# Fitting a minibinder to a bacterial acetyltransferase

The surface covered by this binder ran from a helical patch, where isoleucines lay among charged side chains, across a loop and onto a group of strands. It belonged to a bacterial acetyltransferase, a ribosomal protein N-acetylase. The 68-residue minibinder laid its own strands against the helical patch and extended its C-terminal tail toward the target's strands.

Target sequence: MDISLELVSEKNAHEIYNFEIENRAYFEETLPSRGDEYYKTEIFYKIIKEIIEEQKCGQCYMYIIRDKSGKMVGRVNFFSIRNDETRTAELGYRIGKNENGKGYATEAVRMALEKGFKYYKFRRIEAGTSLDNRGSQRVLEKNGFVMTKRIENDMDVNGKWVDSLVFEKIMA

Starting binder: MKEPYIPFLDPPVGGDPNKFVLFTIFYDENDNVLKVESERITLETLRAVAEEARRRGIKFKRLPREVA

In silico complex, binder last:
Amino acid sequence: MDISLELVSEKNAHEIYNFEIENRAYFEETLPSRGDEYYKTEIFYKIIKEIIEEQKCGQCYMYIIRDKSGKMVGRVNFFSIRNDETRTAELGYRIGKNENGKGYATEAVRMALEKGFKYYKFRRIEAGTSLDNRGSQRVLEKNGFVMTKRIENDMDVNGKWVDSLVFEKIMA
Amino acid sequence: MKEPYIPFLDPPVGGDPNKFVLFTIFYDENDNVLKVESERITLETLRAVAEEARRRGIKFKRLPREVA
């Protein structure tokens, strides 16, 4: 499977904006809404600028997932990075509505984990998803994550508070 | 009235749970965004800003964390 991960920069920010706008309704069915302000141009690009600055100091890493043709099909992120002895990061991802069922999520998470453990030297990577998102749970399980806890009423998805499941993968 | 499990789970975009980015949005009279400022803050400062916003009735909104 031929996908690539491309680090977010000012050069590719507009693609991310278009991707987020185009898929907003779809994502809000299964993921917490980023809210109306996030989708305002001035606010979105200020957020992206801050992400780019955080990447320079190792506080997050946001990747565009591209297919073979170079089209953006999703994104995968490391965030909440702890630079103490725990070396723990959190992982999140999303795949566009029309790009599901092609194995992109599983492959992108595998590639991100390789970067996280081998390049960024994380010792532990966590990921959370909703109890009702069986697809995401399977993606994490296929990548060797194990579920560690359930948090009741943790996410507001489509106007309803749902439980989340916390998964982890440990290198050492 | 208990908050079940949130004290470190609502950072803004892409931050360490103990380091946050505060976005301040300034609006004109027609609700158009006039200006956006950002500032890196500690959890202690975040709690103080949230408390002050509550006292003044200023809207304080958190972006949800990224999920898998």

All structures and effects described here were computed, with designs judged at the predicted interface, and none was measured. A script chose the edits, always in the binder. Each variant was built on and compared with the template, meaning the best design up to that point.

## The binder's strands and the helical patch

The first variant changed lysine 61 to proline, in a strand where the lysine formed a salt bridge with the target's Glu37. This was predicted to destabilize the complex severely, and no reliable binding pose emerged. Proline lacks a backbone NH and fits poorly in strands, so distortion may have mattered more than the lost charge.

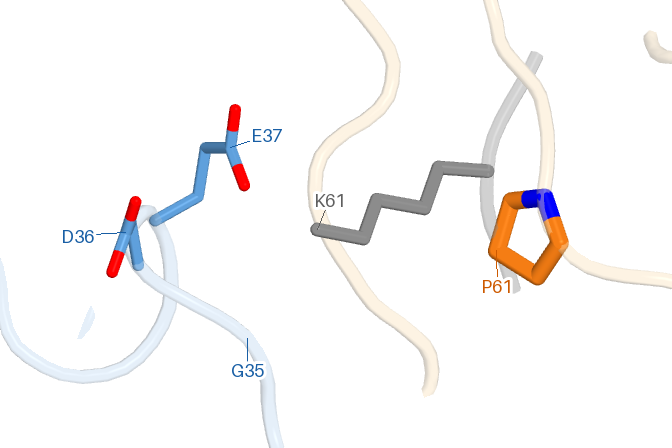
Lysine 61 to proline, overlaid near the target's Gly35, Asp36 and Glu37, with the old side chain gray, the new one orange and target residues blue. These views use one predicted model apiece and draw its polar contacts as dashes; some don't hold up in repeat predictions, and the text doesn't count them.

Valine 21 to serine came with phenylalanine 23 to glutamate. Both original residues rested against the target's Glu50, and Phe23 also covered Lys46 and Ile47. The pair was predicted to be strongly destabilizing, leaving the binder's placement uncertain. Lost nonpolar surface and a new negative charge near Glu50 were both plausible causes.

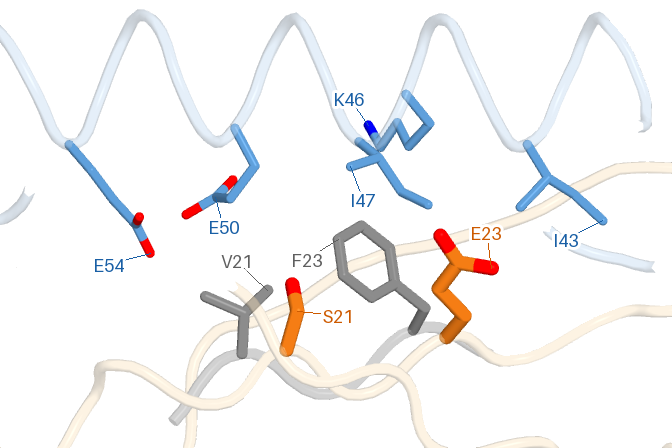
Valine 21 to serine and phenylalanine 23 to glutamate, overlaid near the target's Lys46, Ile47 and Glu50.

The next variant combined proline 17 to glycine, aspartate 31 to tyrosine and valine 36 to arginine. Pro17 had no consistent contact, Asp31 grazed the target's Lys40, and Val36 nestled against Glu42, Ile43 and Lys46. Modelling pointed to a large destabilization, with no dependable pose. Arginine may have fitted badly in valine's compact site, though the edits were not separated.

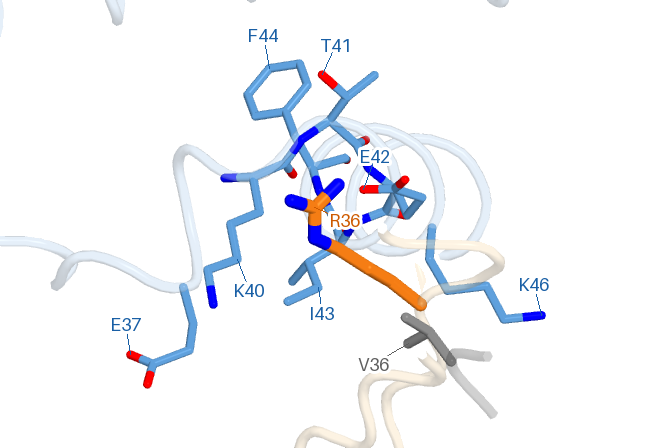
Valine 36 to arginine, overlaid near the target's Glu42, Ile43 and Lys46.

## The tail and the edges of the site

Proline 11 to arginine was paired with valine 67 to arginine. Pro11 made no lasting contact, while Val67 lay against the target's Met155 and shared a backbone hydrogen bond with Tyr93. Together they were predicted to stabilize the complex greatly, and this became the template.

Arg11 formed a salt bridge with the target's Glu54. Arg67 kept valine's contacts and added packing on Leu31 and a salt bridge with Asp154. Elsewhere, the binder's Val13 met Glu54, while Pro64 lost a backbone hydrogen bond to the target's Arg34. Both arginines had found acidic partners, so either could have driven the gain.

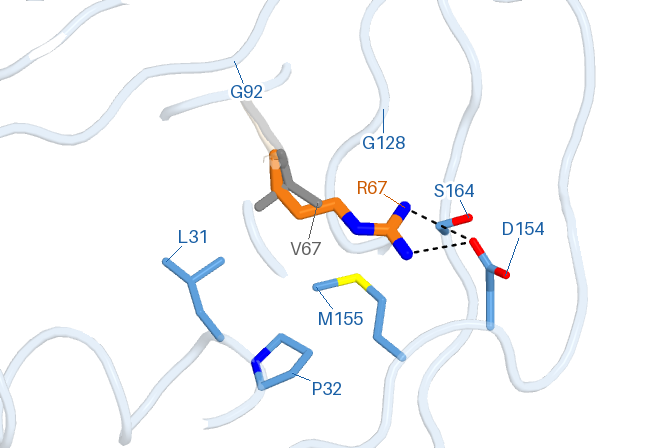
Valine 67 to arginine, with the target's Leu31, Asp154 and Met155.

Phenylalanine 8 to methionine, proline 64 to serine and alanine 68 to leucine followed. Phe8 had touched the target's Glu37, and Pro64 its loop from Pro32 to Arg34. Ala68 sat against Tyr93 and Leu140, with its backbone hydrogen-bonded to Gly128, Thr129 and Ser136. A steep loss of stability was predicted, and the model could not place the binder with confidence. Leucine may have overfilled the terminal site, or serine loosened the tail.

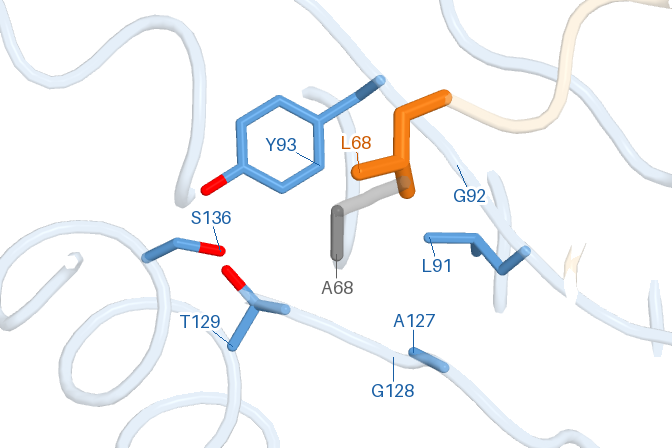
Alanine 68 to leucine, overlaid among the target's Tyr93, Gly128, Thr129 and Ser136.

Lysine 61 to phenylalanine replaced a residue that now only brushed the target's Ser33, Arg34 and Gly35. Predicted stability was essentially unchanged, and the template stayed. The ring settled on Arg34 and Gly35, which suggested that this position had room for bulk and did not need a charge.

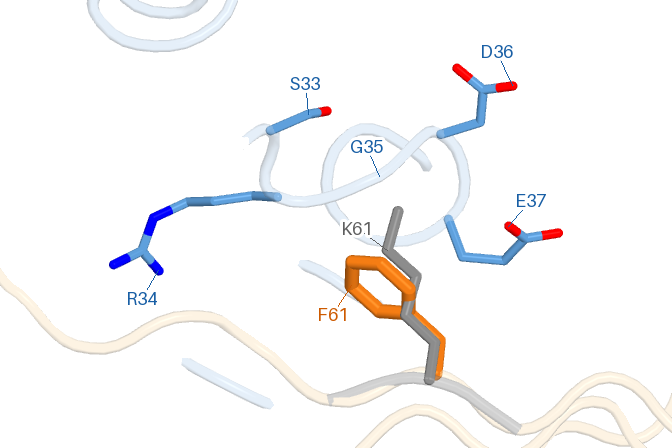
Lysine 61 to phenylalanine, beside the target's Ser33, Arg34 and Gly35.

## The binder's loops and neighboring strands

Valine 33 to arginine altered a loop residue that leaned on the target's Glu42. The computed result was a far less stable complex. Arginine still touched Glu42 but formed no salt bridge, and the contacts did not explain so large a loss.

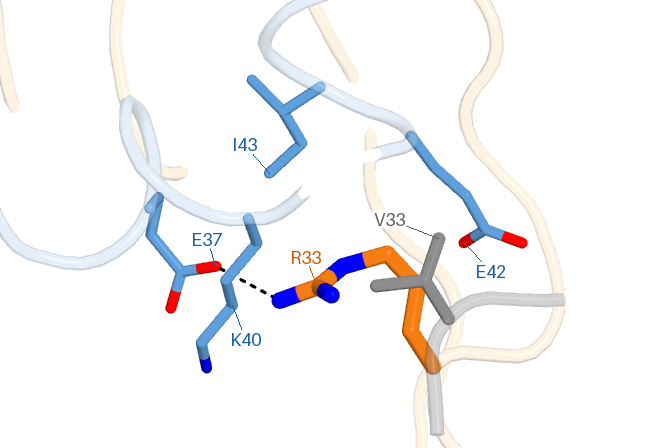
Valine 33 to arginine, near the target's Glu42 and Ile43.

Glycine 15 to tryptophan came at a position whose backbone hydrogen-bonded to that of the target's Ile81. It was predicted to destabilize the complex sharply. Tryptophan lay against Ile81 and Arg82, and the binder's Ser38 reached the target's Lys46, but the backbone bond disappeared. The loop probably needed glycine's small size or flexibility to make it.

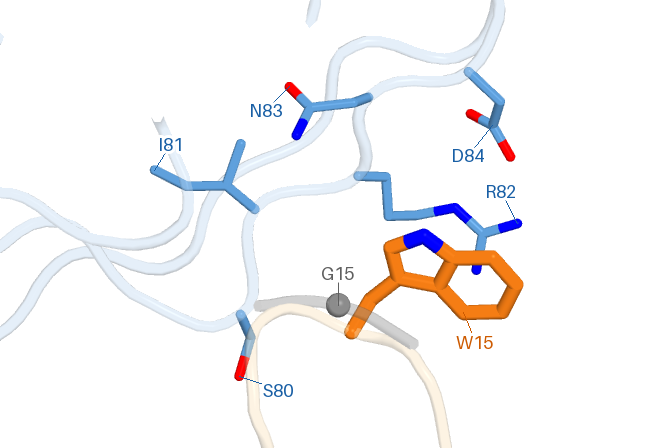
Glycine 15 to tryptophan, beside the target's Ile81 and Arg82.

Glycine 14 to isoleucine, phenylalanine 23 to tyrosine and leucine 63 to alanine were tried together. Gly14 skimmed the target's Gln59, Ser80 and Ile81, Phe23 covered Lys46, Ile47 and Glu50, and Leu63 contacted Arg34 and Tyr38. Predicted stability fell heavily, and no convincing pose was found. A crowded loop, a poorly placed hydroxyl or lost leucine packing could each have contributed.

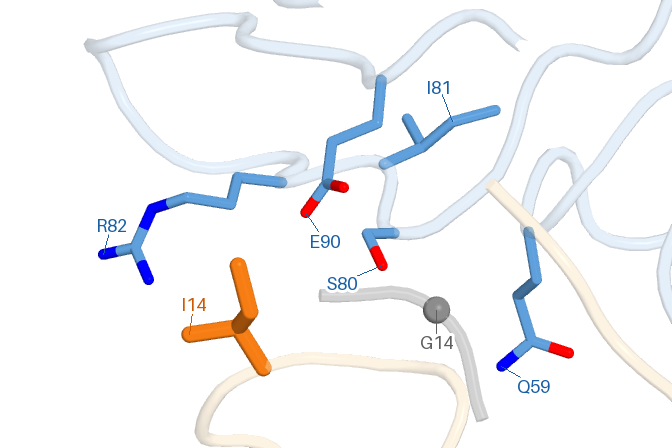
Glycine 14 to isoleucine, overlaid near the target's Gln59, Ser80 and Ile81.

## The tail's arginine partners

Glutamate 66 to aspartate shortened a side chain that formed salt bridges with the target's Arg34 and Arg75 and rested on Phe79. The edit was predicted to stabilize the complex and entered the template. Aspartate kept those contacts and added a hydrogen bond to Asn77. The binder's Pro64 also regained its bond to Arg34, and Ser38 touched Lys46. The shorter acid apparently fitted this polar cluster better, with no sacrifice of charge.

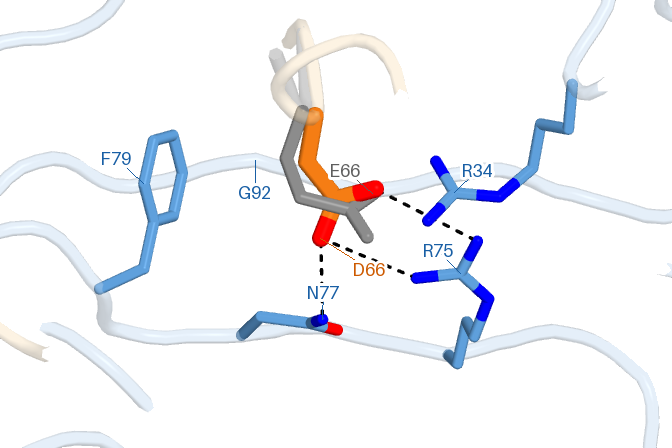
Glutamate 66 to aspartate, among the target's Arg34, Arg75, Asn77 and Phe79.

## Around the target's Glu50 and Gln59

Phenylalanine 20 to leucine and valine 21 to leucine were combined with lysine 61 to phenylalanine. Of these, only Val21 had a persistent contact in the template, with the target's Glu50. The prediction leaned toward destabilization, with some doubt. Leu20 made no regular contact, Leu21 stayed on Glu50 and Phe61 met Arg34. The binder's Tyr27 gained a hydrogen bond to Glu37, but Gly15 lost its bond to Ile81, and Ser38 and Leu63 lost some packing, hinting at a shifted fit.

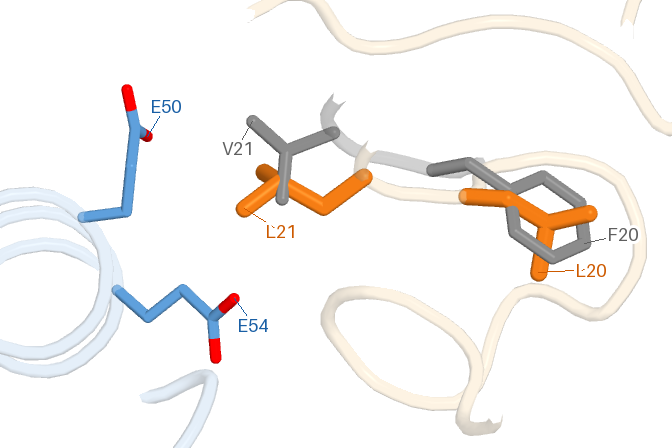
Phenylalanine 20 to leucine and valine 21 to leucine, with the target's Glu50 and Glu54.

Valine 21 to leucine and lysine 61 to phenylalanine then appeared without the edit at 20, again replacing the valine on Glu50 and the unengaged lysine. This pair was predicted to destabilize the complex. Leu21 still touched Glu50, and Phe61 only grazed the target's Arg34 and Glu37. The binder's Val13 and Ser38 lost their packing on Glu54 and Lys46, respectively. Since Phe61 alone had been neutral on an earlier template, leucine was the likelier cause, perhaps because valine suits strands better.

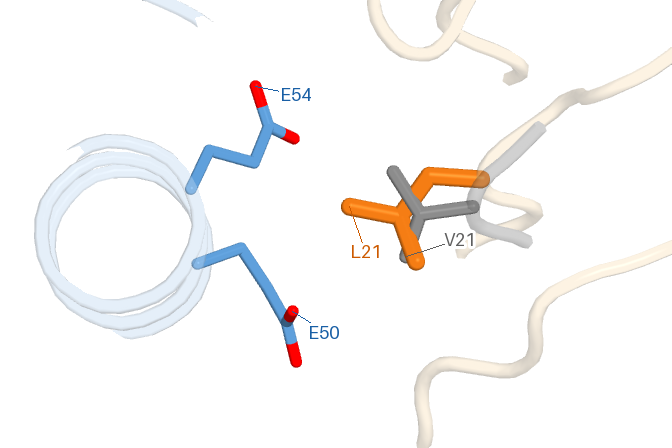
Valine 21 to leucine, near the target's Glu50 and Glu54.

Glycine 14 to tyrosine placed a ring where the loop had lightly touched the target's Gln59, Ser80 and Ile81. A major destabilization was predicted. Tyr14 packed against Gln59 and made a backbone hydrogen bond to it, so the new contacts did not account for the loss. The loop may have required a shape that glycine adopts most easily.

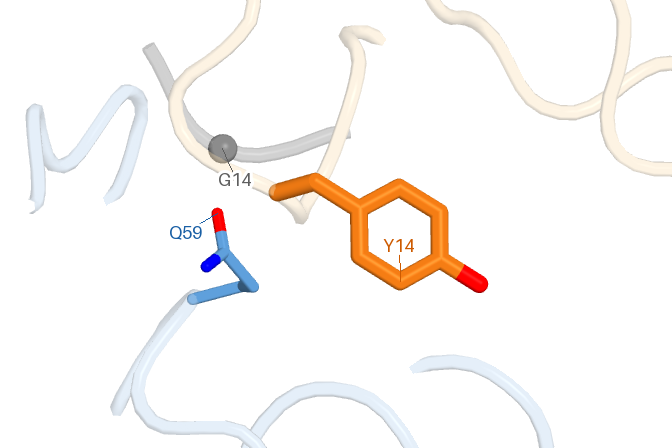
Glycine 14 to tyrosine, with the earlier binder overlaid, beside the target's Gln59.

## Contacts across the sheet and tail

Arginine 11 to glycine, serine 38 to methionine and arginine 65 to asparagine came next. Arg11 paired with the target's Glu54, Ser38 touched Lys46 and hydrogen-bonded to Glu50, and Arg65 lay on Phe79 while pairing with Glu90. The complex was predicted to be far less stable and had no well-defined pose. Removing partners for the target's glutamates probably hurt, although no single edit could be blamed.

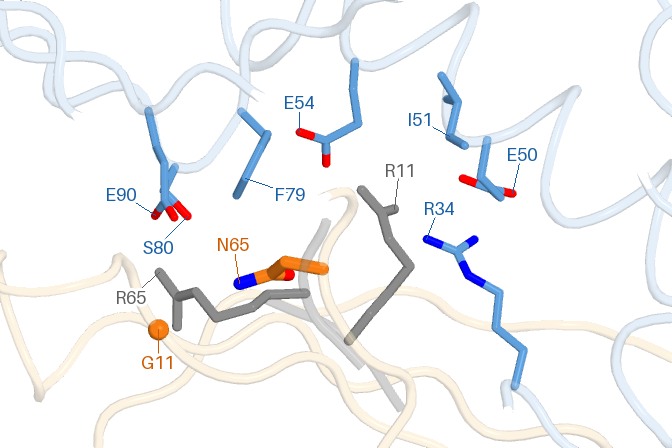
Arginine 11 to glycine and arginine 65 to asparagine, with the target's Glu54, Phe79 and Glu90.

Another variant joined glycine 14 to alanine, phenylalanine 23 to tryptophan and tyrosine 27 to leucine. Gly14 lay just within reach of the target's Gln59, Ser80 and Ile81, Phe23 sat on Lys46, Ile47 and Glu50, and Tyr27 hydrogen-bonded to Lys40. The edits were predicted to destabilize the complex greatly, leaving the pose unresolved. The larger ring, the stiffer loop and the missing hydroxyl were all candidate reasons.

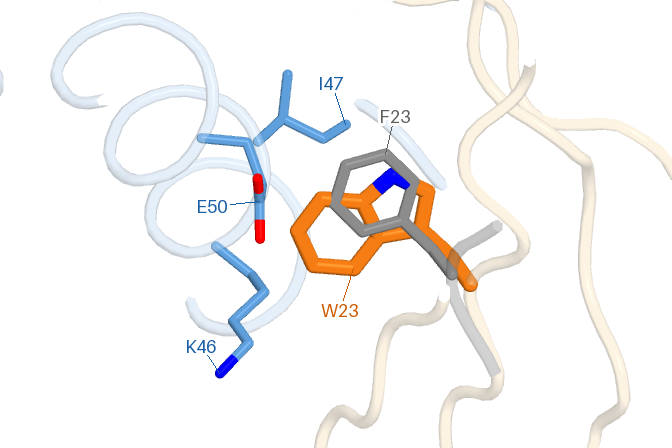
Phenylalanine 23 to tryptophan, overlaid near the target's Lys46, Ile47 and Glu50.

Arginine 67 to glutamine removed the charge from a residue that touched the target's Leu31 and Met155, bonded to Tyr93 through its backbone and paired with Asp154. Destabilization was predicted. Glutamine kept everything except the salt bridge, good evidence that the charge at 67 contributed in its own right.

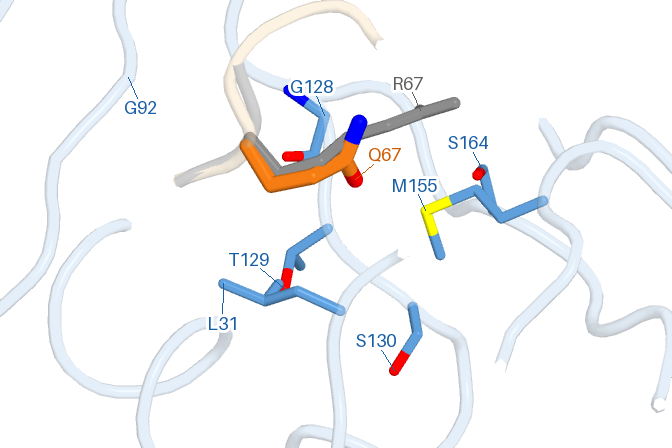
Arginine 67 to glutamine, near the target's Leu31 and Met155.

## Around the target's Glu37

Proline 7 to alanine, aspartate 10 to tyrosine and lysine 61 to phenylalanine changed residues that had no sustained contact with the target. The combination was predicted to stabilize the complex, and all three edits were carried forward. Ala7 and Tyr10 remained unengaged, while Phe61 packed against the target's Glu37 and the binder's Lys59 formed a salt bridge with it. Phe61 had not helped alone, so the gain may have depended on the other edits favoring the binder's first strand.

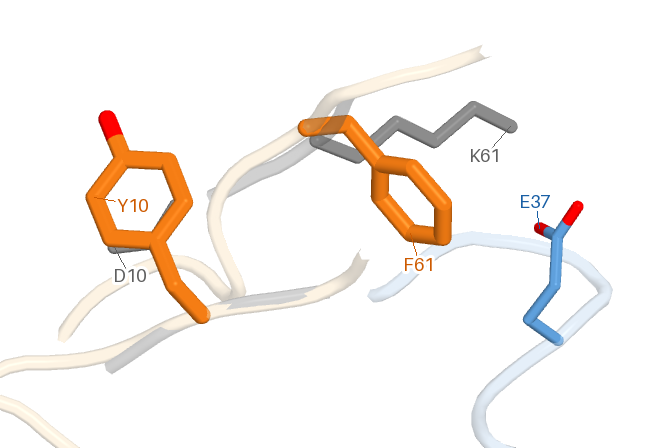
Aspartate 10 to tyrosine and lysine 61 to phenylalanine, with the target's Glu37.

Leucine 9 to valine accompanied isoleucine 25 to leucine. Leu9 had brushed the target's Ile43 and Ile47, and Ile25 rested on Glu37 and Ile43. The predicted stability held about level, and neither edit was kept. Both new residues packed on Glu37 and Ile43. The binder's Phe23, Tyr27 and Lys59 gained packing while Val33, Phe61 and Leu63 lost some, apparently an even trade.

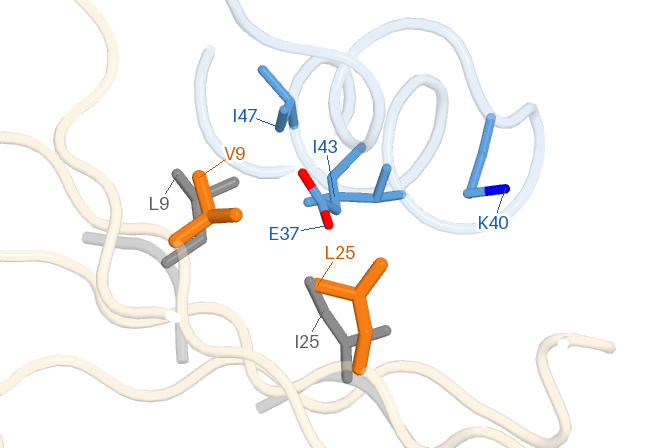
Leucine 9 to valine and isoleucine 25 to leucine, near the target's Glu37, Ile43 and Ile47.

## What the target favored

The best design carried Ala7, Tyr10, Arg11, Phe61, Asp66 and Arg67. It had a confidently modelled interface and was predicted to form a far more stable complex than the starting binder.

Final binder: MKEPYIAFLYRPVGGDPNKFVLFTIFYDENDNVLKVESERITLETLRAVAEEARRRGIKFFRLPRDRA

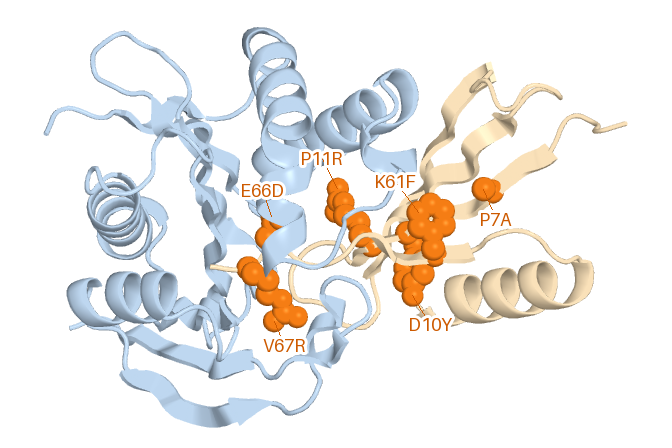
The final complex, with the target pale blue, the binder pale orange and side chains that differ from the start as orange spheres.

The predictions favored a tail matched to the target's charges. The clearest cases were aspartate at 66, facing the target's Arg34, Arg75 and Asn77, and arginine at 67, reaching Asp154. Arg11 against Glu54, Arg65 against Glu90 and a small Ala68 also belonged to the favored design, though none was tested alone.

Over the target's helical patch, the models favored keeping the binder's nonpolar Val21, Phe23, Val33 and Val36, with Ser38 and Arg40 as polar partners for Glu50. Much of that evidence came from combined edits. Conservative swaps at 9 and 25 were tolerated together, as was phenylalanine at 61.

The predictions argued against proline at 61, arginine at 33 and bulky replacements for Gly14 or Gly15. Extra contact did not make up for giving away those glycines, so the favored binder kept its loop small and paired its charges with specific partners on the target.